Mutating a nanobody against a DUF2492 family protein

The starting design is a 113-residue nanobody (VHH) modelled against a DUF2492 family protein from Bacteroidota, possibly just one domain of it.

Target: MNQLHIHEVLRMMQETQKSYLNKTDFMADIQQRFGAETHFYACSNNDMDASAAFDFLIRKGKIGINPQEVIAIDPQMTLCDDEHPHEHEENN

Starting design: DVQLQASGGGSVQAGGSLRLSCVASQNIFNLFALGWYRQVPGSQRERVALILNGRTDYAGSVEGRFTISRDNAKNSIYLQMNNLKPEDSAVYYCRALYDRDYWGQGTQVTVSS

This is the structural model for those sequences.
Amino acid sequence: MNQLHIHEVLRMMQETQKSYLNKTDFMADIQQRFGAETHFYACSNNDMDASAAFDFLIRKGKIGINPQEVIAIDPQMTLCDDEHPHEHEENN
Amino acid sequence: DVQLQASGGGSVQAGGSLRLSCVASQNIFNLFALGWYRQVPGSQRERVALILNGRTDYAGSVEGRFTISRDNAKNSIYLQMNNLKPEDSAVYYCRALYDRDYWGQGTQVTVSS
């Protein structure tokens, strides 16, 4: 099982300006780009598939629905803030 | 597959109030985005109100007059619409973003001047 830091997903979305219609669209693209068996980790969660990664990124406020009605990186997101309750005001 | 059933539309005089309801066929309201959208014939569907991860967002034209809320025990979201204006006349659709994008069938709101 291949594991990548969740930051790699955020970096990809930021660098390619990628957006998604819904969770299924996100999962399909993540699995195509990183491999269907690739899992992800962050400081507060050490094992996520693409589905759990989507839920994590939404909960942490890293991605959301923008004015163009697509799921994209939150413009105020930070790449490593899942362990700081104060800095997670946008995240939950 | 999630089904959304919107209701509560009707005709009302300007200045009046209506409350829209949307009932989901399963418990989806712990997860993602829930919202109300509206559409006037010949125009694009526009966002009126959204709940995303505990945060709410409103279109500027309805802020202060409309309130989105949810009741997880009833699998429902609501739109309380106060001080209604003729330009609020539209078909209102509820939306839930879960594994995919789900839309209700819409409910007509007509505001007479």

Residues are numbered sequentially along each chain, not by an antibody scheme. The nanobody's CDR1 rests F32 against target K23, F54 and D55. In CDR2, L52 covers target I58 and G64, N53 hydrogen-bonds to the backbone of I58 and R59, and R55 pairs with target D74. Framework Y37 and R47 join CDR3's R95 around target E69. Also in CDR3, L97 lies against target N22, I65 and I71, and D99 hydrogen-bonds to target T24.

All structures and binding effects here are computed, and only experiments could confirm them. Every mutation is in the binder, and each candidate is built from and compared with the reference, the best design so far.

1. Q: Is this binder improved by R100Y+D101N? A: It appears not; predicted binding hardly changes, and the start remains the reference. In CDR3, R100 only grazes target N22 and T24, while Y100 settles against T24. N101 adds a hydrogen bond to the backbone of target L21, where D101 merely brushes N22. These new contacts bring no evident net benefit.

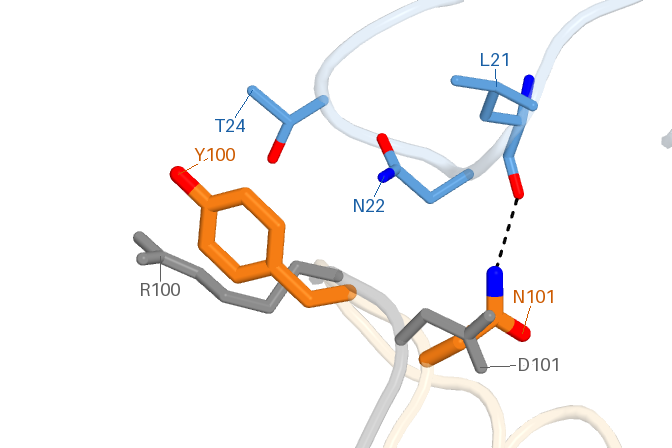
R100Y+D101N near target L21, N22 and T24, with old side chains gray, new ones orange and target residues blue. Dashes in these pictures mark polar contacts in a single prediction; the discussion ignores those that don't recur across predictions.

2. Q: Is the L52G variant going to bind the target worse? A: Yes, worse by prediction, so L52 stays. This CDR2 leucine covers target I58 and G64, and with glycine the complex cannot be modelled reliably. Removing the side chain probably leaves that nonpolar patch without a partner.

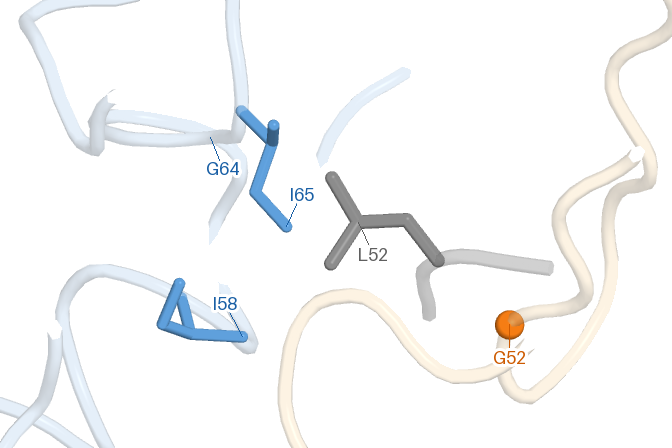
L52G laid onto the earlier pose, with target I58, G64 and I65.

3. Q: If we make N53G+R100Y, do we lose affinity? A: No, we are predicted to gain it, and both mutations enter the reference. G53 keeps only a faint contact with target I58, but the binder's R55 takes over N53's hydrogen bonds to the backbone of I58 and R59. L52 also reaches target I65, and Y100 again rests on target T24. Glycine may let CDR2 settle closer, though neither mutation is tested alone.

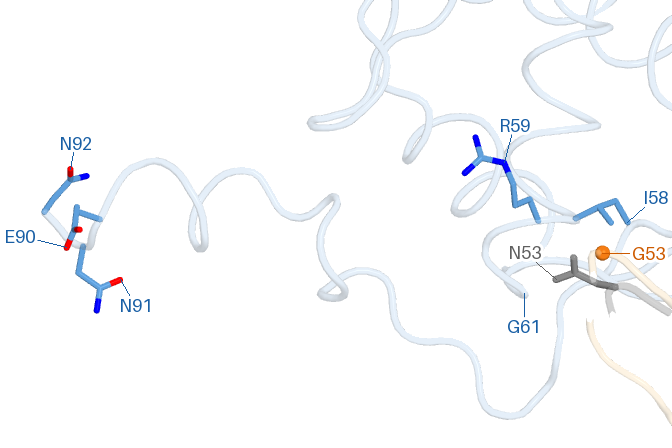
N53G with target I58, R59, G61, E90, N91 and N92.

4. Q: What is the expected affinity change for the D101N variant? A: A large decrease, and it is set aside. D101 only skims target N22, yet swapping its carboxylate for an amide leaves no dependable binding pose. So slight a contact does not explain the loss.

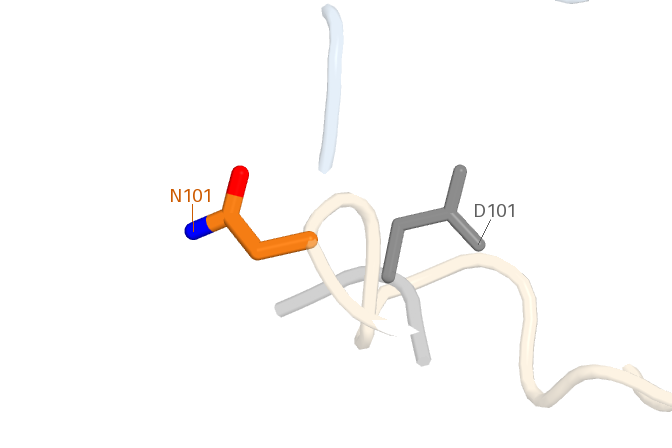
D101N laid onto the earlier pose, with no target residue close enough to draw.

5. Q: Is this binder improved by F32I? A: It appears not; modelled binding is about the same, so F32 stays. CDR1's I32 preserves the ring's contacts with target F54 and I58 and adds D55, while the binder's L97 loses target I65. An aromatic ring seems dispensable here, at least when isoleucine supplies the hydrophobic surface.

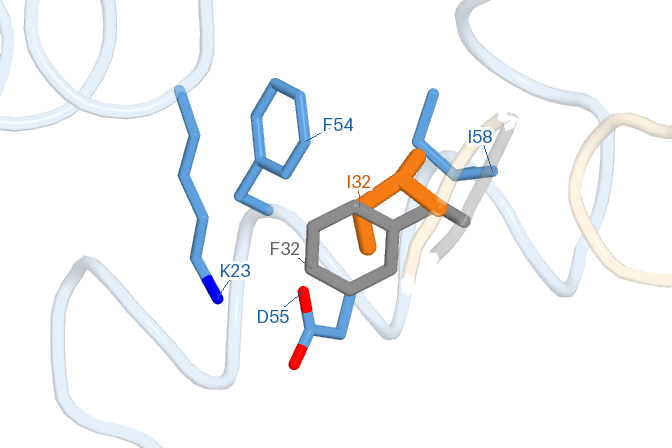
F32I with target K23, F54, D55 and I58.

6. Q: Is the D99V variant going to bind the target worse? A: Yes, it is predicted to be far worse, and D99 is kept. This CDR3 residue hydrogen-bonds to target T24 through its backbone, and the valine variant has no trustworthy pose. Valine has the same backbone groups, so the aspartate may matter by supporting the loop shape that presents them.

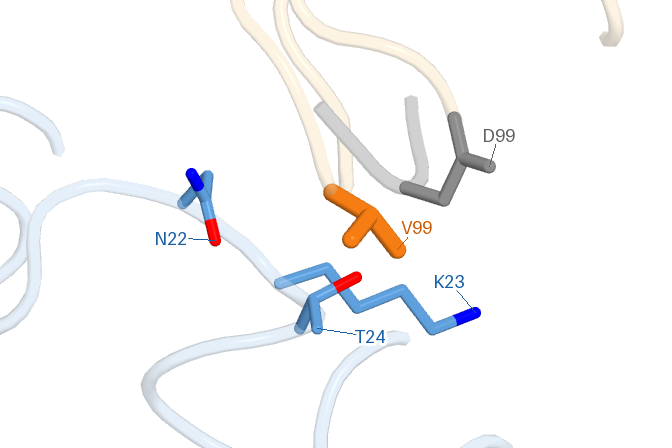
D99V laid onto the earlier pose, with target N22, K23 and T24.

7. Q: If we make Y98G, do we lose affinity? A: No, computed affinity rises, and this becomes the reference. Y98 in CDR3 hardly meets target K23, whereas G98 forms a backbone-to-backbone hydrogen bond with it. Glycine allows backbone angles that other residues resist, which plausibly lets the loop align with the target's main chain.

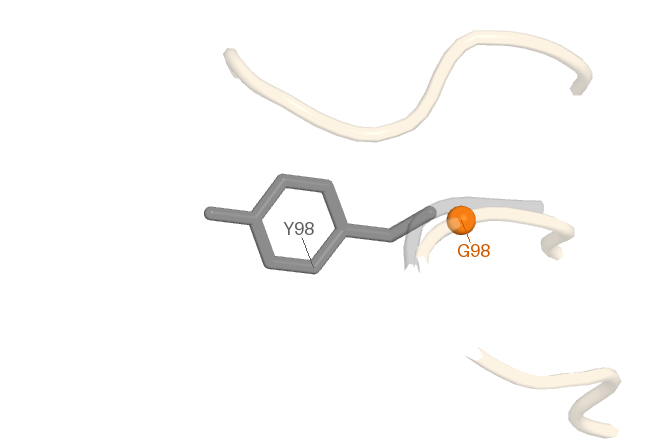
Y98G, with no target residue close enough to draw.

8. Q: What is the expected affinity change for D101N, now that G98 is present? A: A large decrease, so D101 remains. The aspartate has no lasting target contact in this reference, yet the asparagine variant again cannot be placed with confidence. Any cause is probably indirect, perhaps in how CDR3 holds its shape.

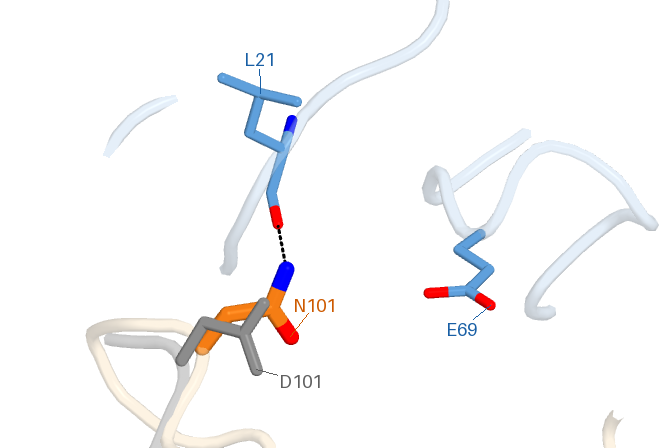
D101N with target L21 and E69.

9. Q: Is this binder improved by R95A? A: It appears not; predicted binding worsens sharply, and R95 stays. This CDR3 arginine forms a salt bridge with target E69. Alanine has neither the charge nor the reach, and no reliable pose remains, suggesting that the bridge anchors the complex.

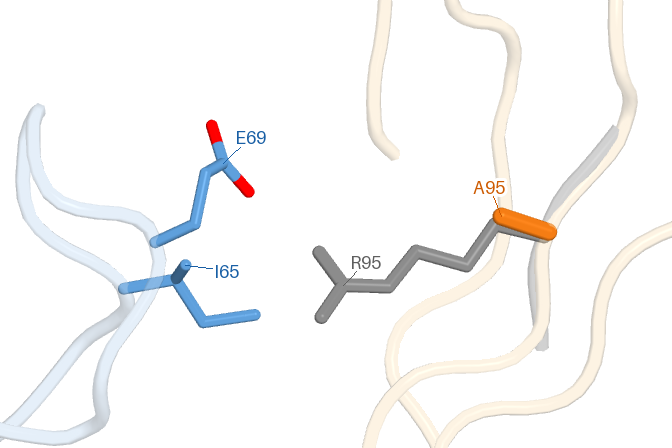
R95A laid onto the earlier pose, with target I65 and E69.

10. Q: Is the D57E variant going to bind the target worse? A: No, it is predicted to bind better, and E57 joins the reference. The mutation lengthens a CDR2 side chain while keeping its negative charge. Neither residue touches the target consistently, so contacts do not account for the gain.

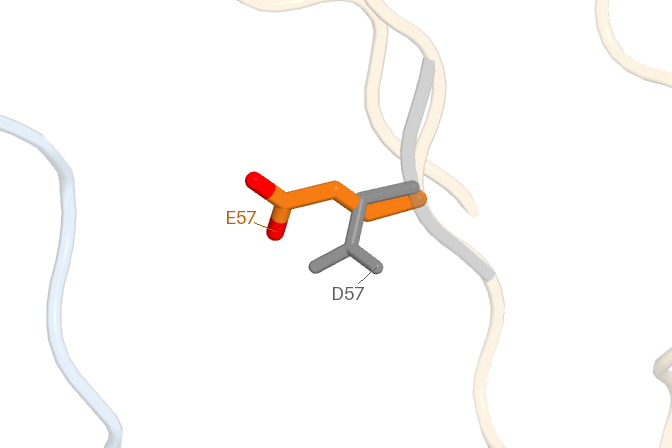
D57E, with no target residue close enough to draw.

11. Q: If we make G53A, do we lose affinity? A: No, modelled affinity is about level, and the reference keeps G53. The added methyl turns a glancing contact with target I58 into a firmer one, while framework R47 loses its contact with target I65. There seems to be room for a methyl, but no net reward.

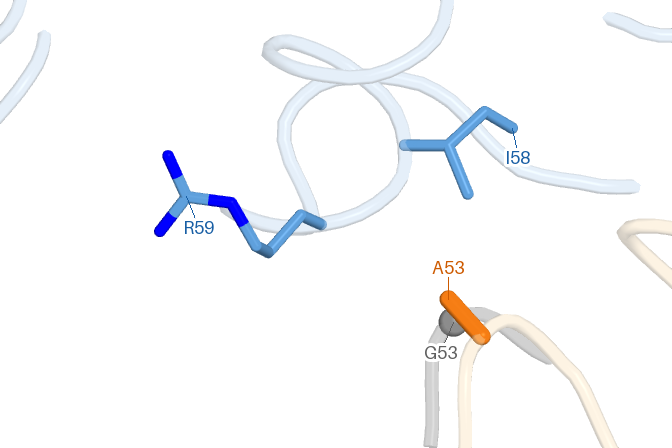
G53A with target I58 and R59.

12. Q: What is the expected affinity change for the F32L+L50I variant? A: A large decrease, and neither mutation is kept. F32 spans target F54, I58 and I71, while L32 meets D55 and I58. In CDR2, I50 only brushes target I65, which L50 holds closely. The binder's R47 also loses I65, although L97 gains target I71. Looser hydrophobic packing is a likely cause, but the blame cannot be divided between the mutations.

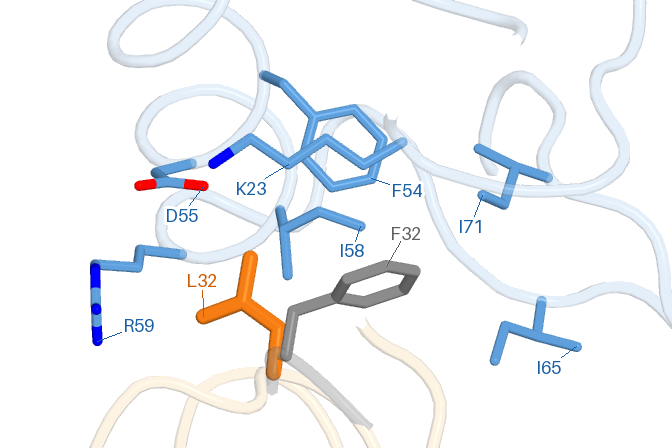
F32L with target K23, F54, D55, I58, R59, I65 and I71.

13. Q: Is this binder improved by F29D+D101N? A: It appears so in the models, and both are carried forward. Position 29 in CDR1 has no steady target contact before or after. N101 hydrogen-bonds to the backbone of target L21, as an amide donor can and a carboxylate cannot, while the binder's L97 loses target N22. Since D101N alone fares badly in candidates 4 and 8, its effect seems to depend on context, and neither mutation can be credited separately.

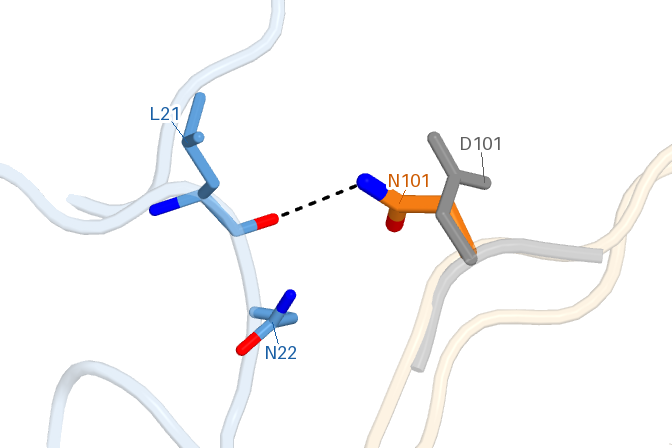
D101N with target L21 and N22.

14. Q: Is the D99F+N101L variant going to bind the target worse? A: Yes, far worse by prediction, so the reference stands. D99 and N101 hydrogen-bond to target T24 and L21 respectively, and with hydrophobic residues at both positions no convincing pose emerges. This fits the result for D99V, though either mutation could contribute.

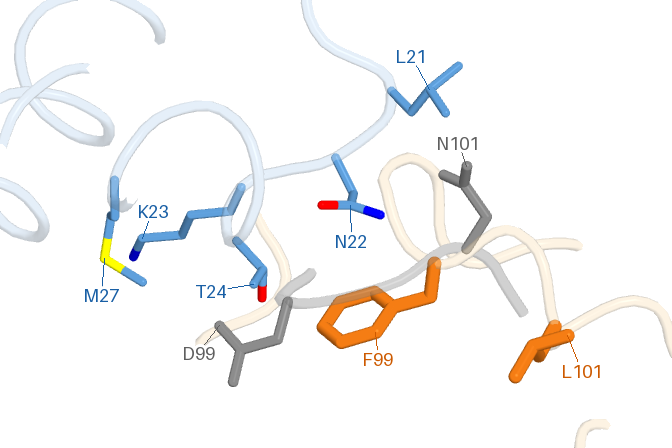
D99F+N101L laid onto the earlier pose, with target L21, N22, K23, T24 and M27.

15. Q: If we make I28L, do we lose affinity? A: No, predicted affinity is essentially unchanged, and I28 stays. Neither isomer at this CDR1 position makes a persistent target contact, consistent with the swap mattering little.

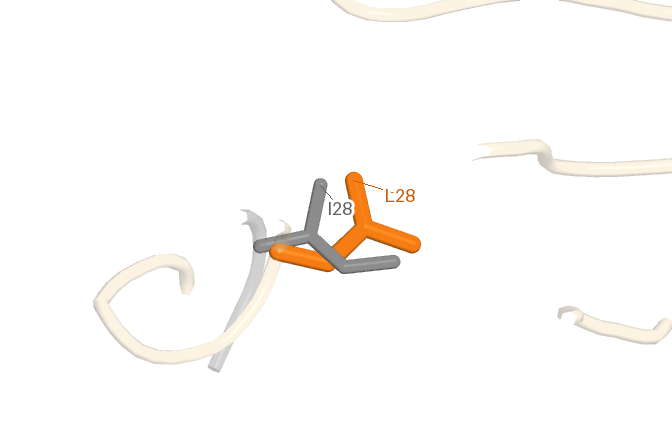
I28L, with no target residue close enough to draw.

16. Q: What is the expected affinity change for the G53Q variant? A: A decrease, so G53 is retained. Glycine lightly touches target I58 and R59, while glutamine presses against I58. With alanine tolerated and the original asparagine replaced in an improved candidate, this CDR2 position seems to suit small residues.

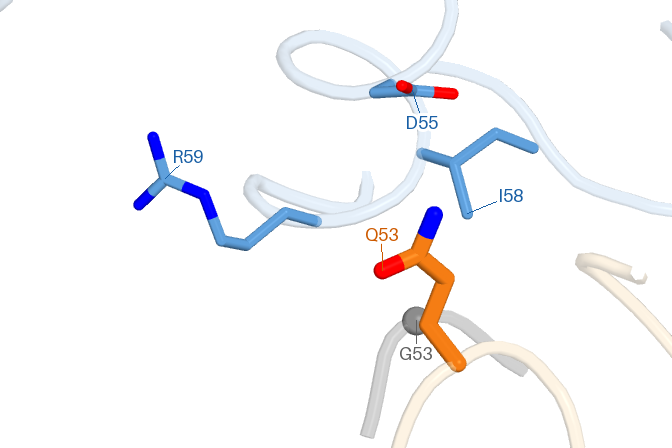
G53Q with target D55, I58 and R59.

17. Q: Is this binder improved by L31F? A: It appears so; computed binding strengthens, and F31 enters the reference. Neither residue engages the target steadily, but neighboring F32 gains target I65 as the binder's L52 gives it up. The larger ring may act indirectly by repositioning CDR1.

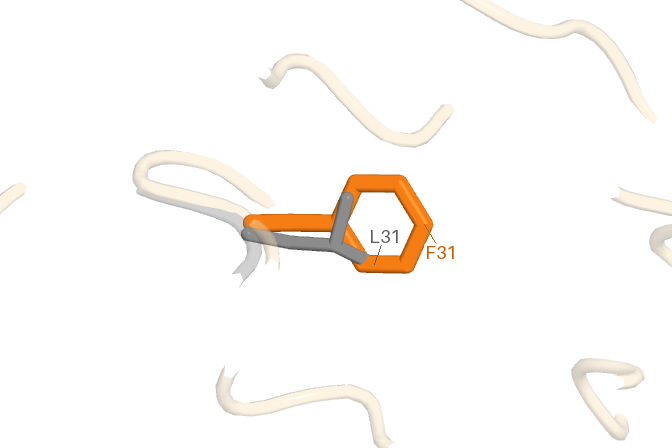
L31F, with no target residue close enough to draw.

18. Q: Is the N101L variant going to bind the target worse? A: Yes, predicted binding is weaker, and N101 stays. Leucine lies against target N22 but cannot supply the amide's hydrogen bond to the backbone of target L21. In this setting, the polar link appears to be worth more than the packing.

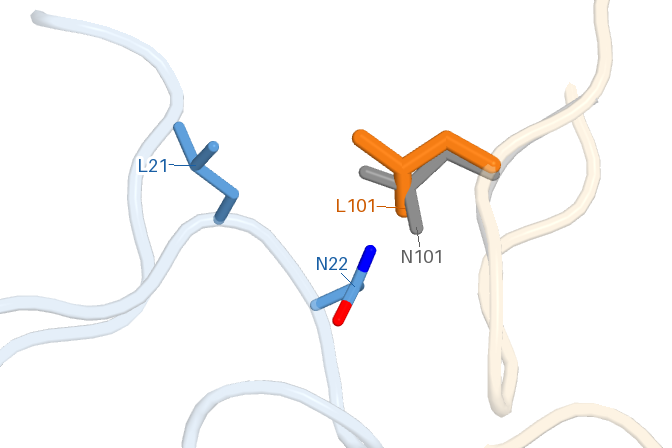
N101L with target L21 and N22.

19. Q: If we make L97V, do we lose affinity? A: Yes, modelled affinity falls, and L97 is kept. The shorter valine scarcely reaches target I65, and the binder's F32 loses target K23. The binder's L52 picks up I65 and R47 hydrogen-bonds to the backbone of target N66, but these apparently do not make up for leucine's reach.

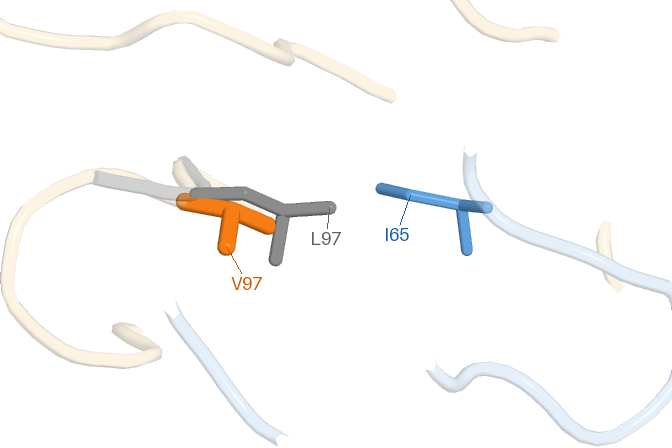
L97V with target I65.

The best design is candidate 17, carrying F29D+L31F+N53G+D57E+Y98G+R100Y+D101N. It is predicted to bind far better than the start, with a confidently modelled interface.

Final design: DVQLQASGGGSVQAGGSLRLSCVASQNIDNFFALGWYRQVPGSQRERVALILGGRTEYAGSVEGRFTISRDNAKNSIYLQMNNLKPEDSAVYYCRALGDYNYWGQGTQVTVSS

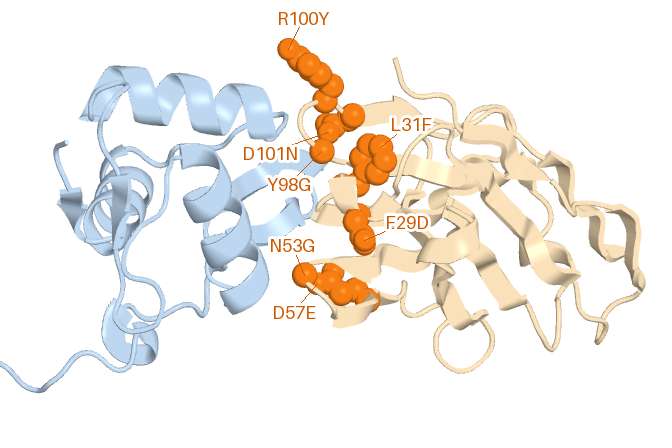
The final complex, with the target pale blue, the binder pale orange and side chains that differ from the start as orange spheres.

For this target, the predictions favor hydrophobic cover over its helix residues F54 and I58 and strand residues G64, I65 and I71. The binder supplies it with F32 and leucines at 50, 52 and 97. Isoleucine is tolerated at 32, but shortening 52 or 97, or combining F32L+L50I, is disfavored. Target E69 calls for positive and hydrogen-bonding partners: R95, whose removal is costly, alongside R47 and Y37, which are not varied.

The models also favor hydrogen bonds to the target's main chain. A small residue at binder position 53 accompanies R55's bonds to target I58 and R59. In CDR3, G98 pairs with target K23, D99 with T24 and N101 with L21, while Y100 rests on T24. Avoid glutamine at 53, hydrophobic replacements at 99 or 101, and assuming that N101 helps in every background. Away from direct contact, the predictions favor F31, E57 and, together with N101, D29.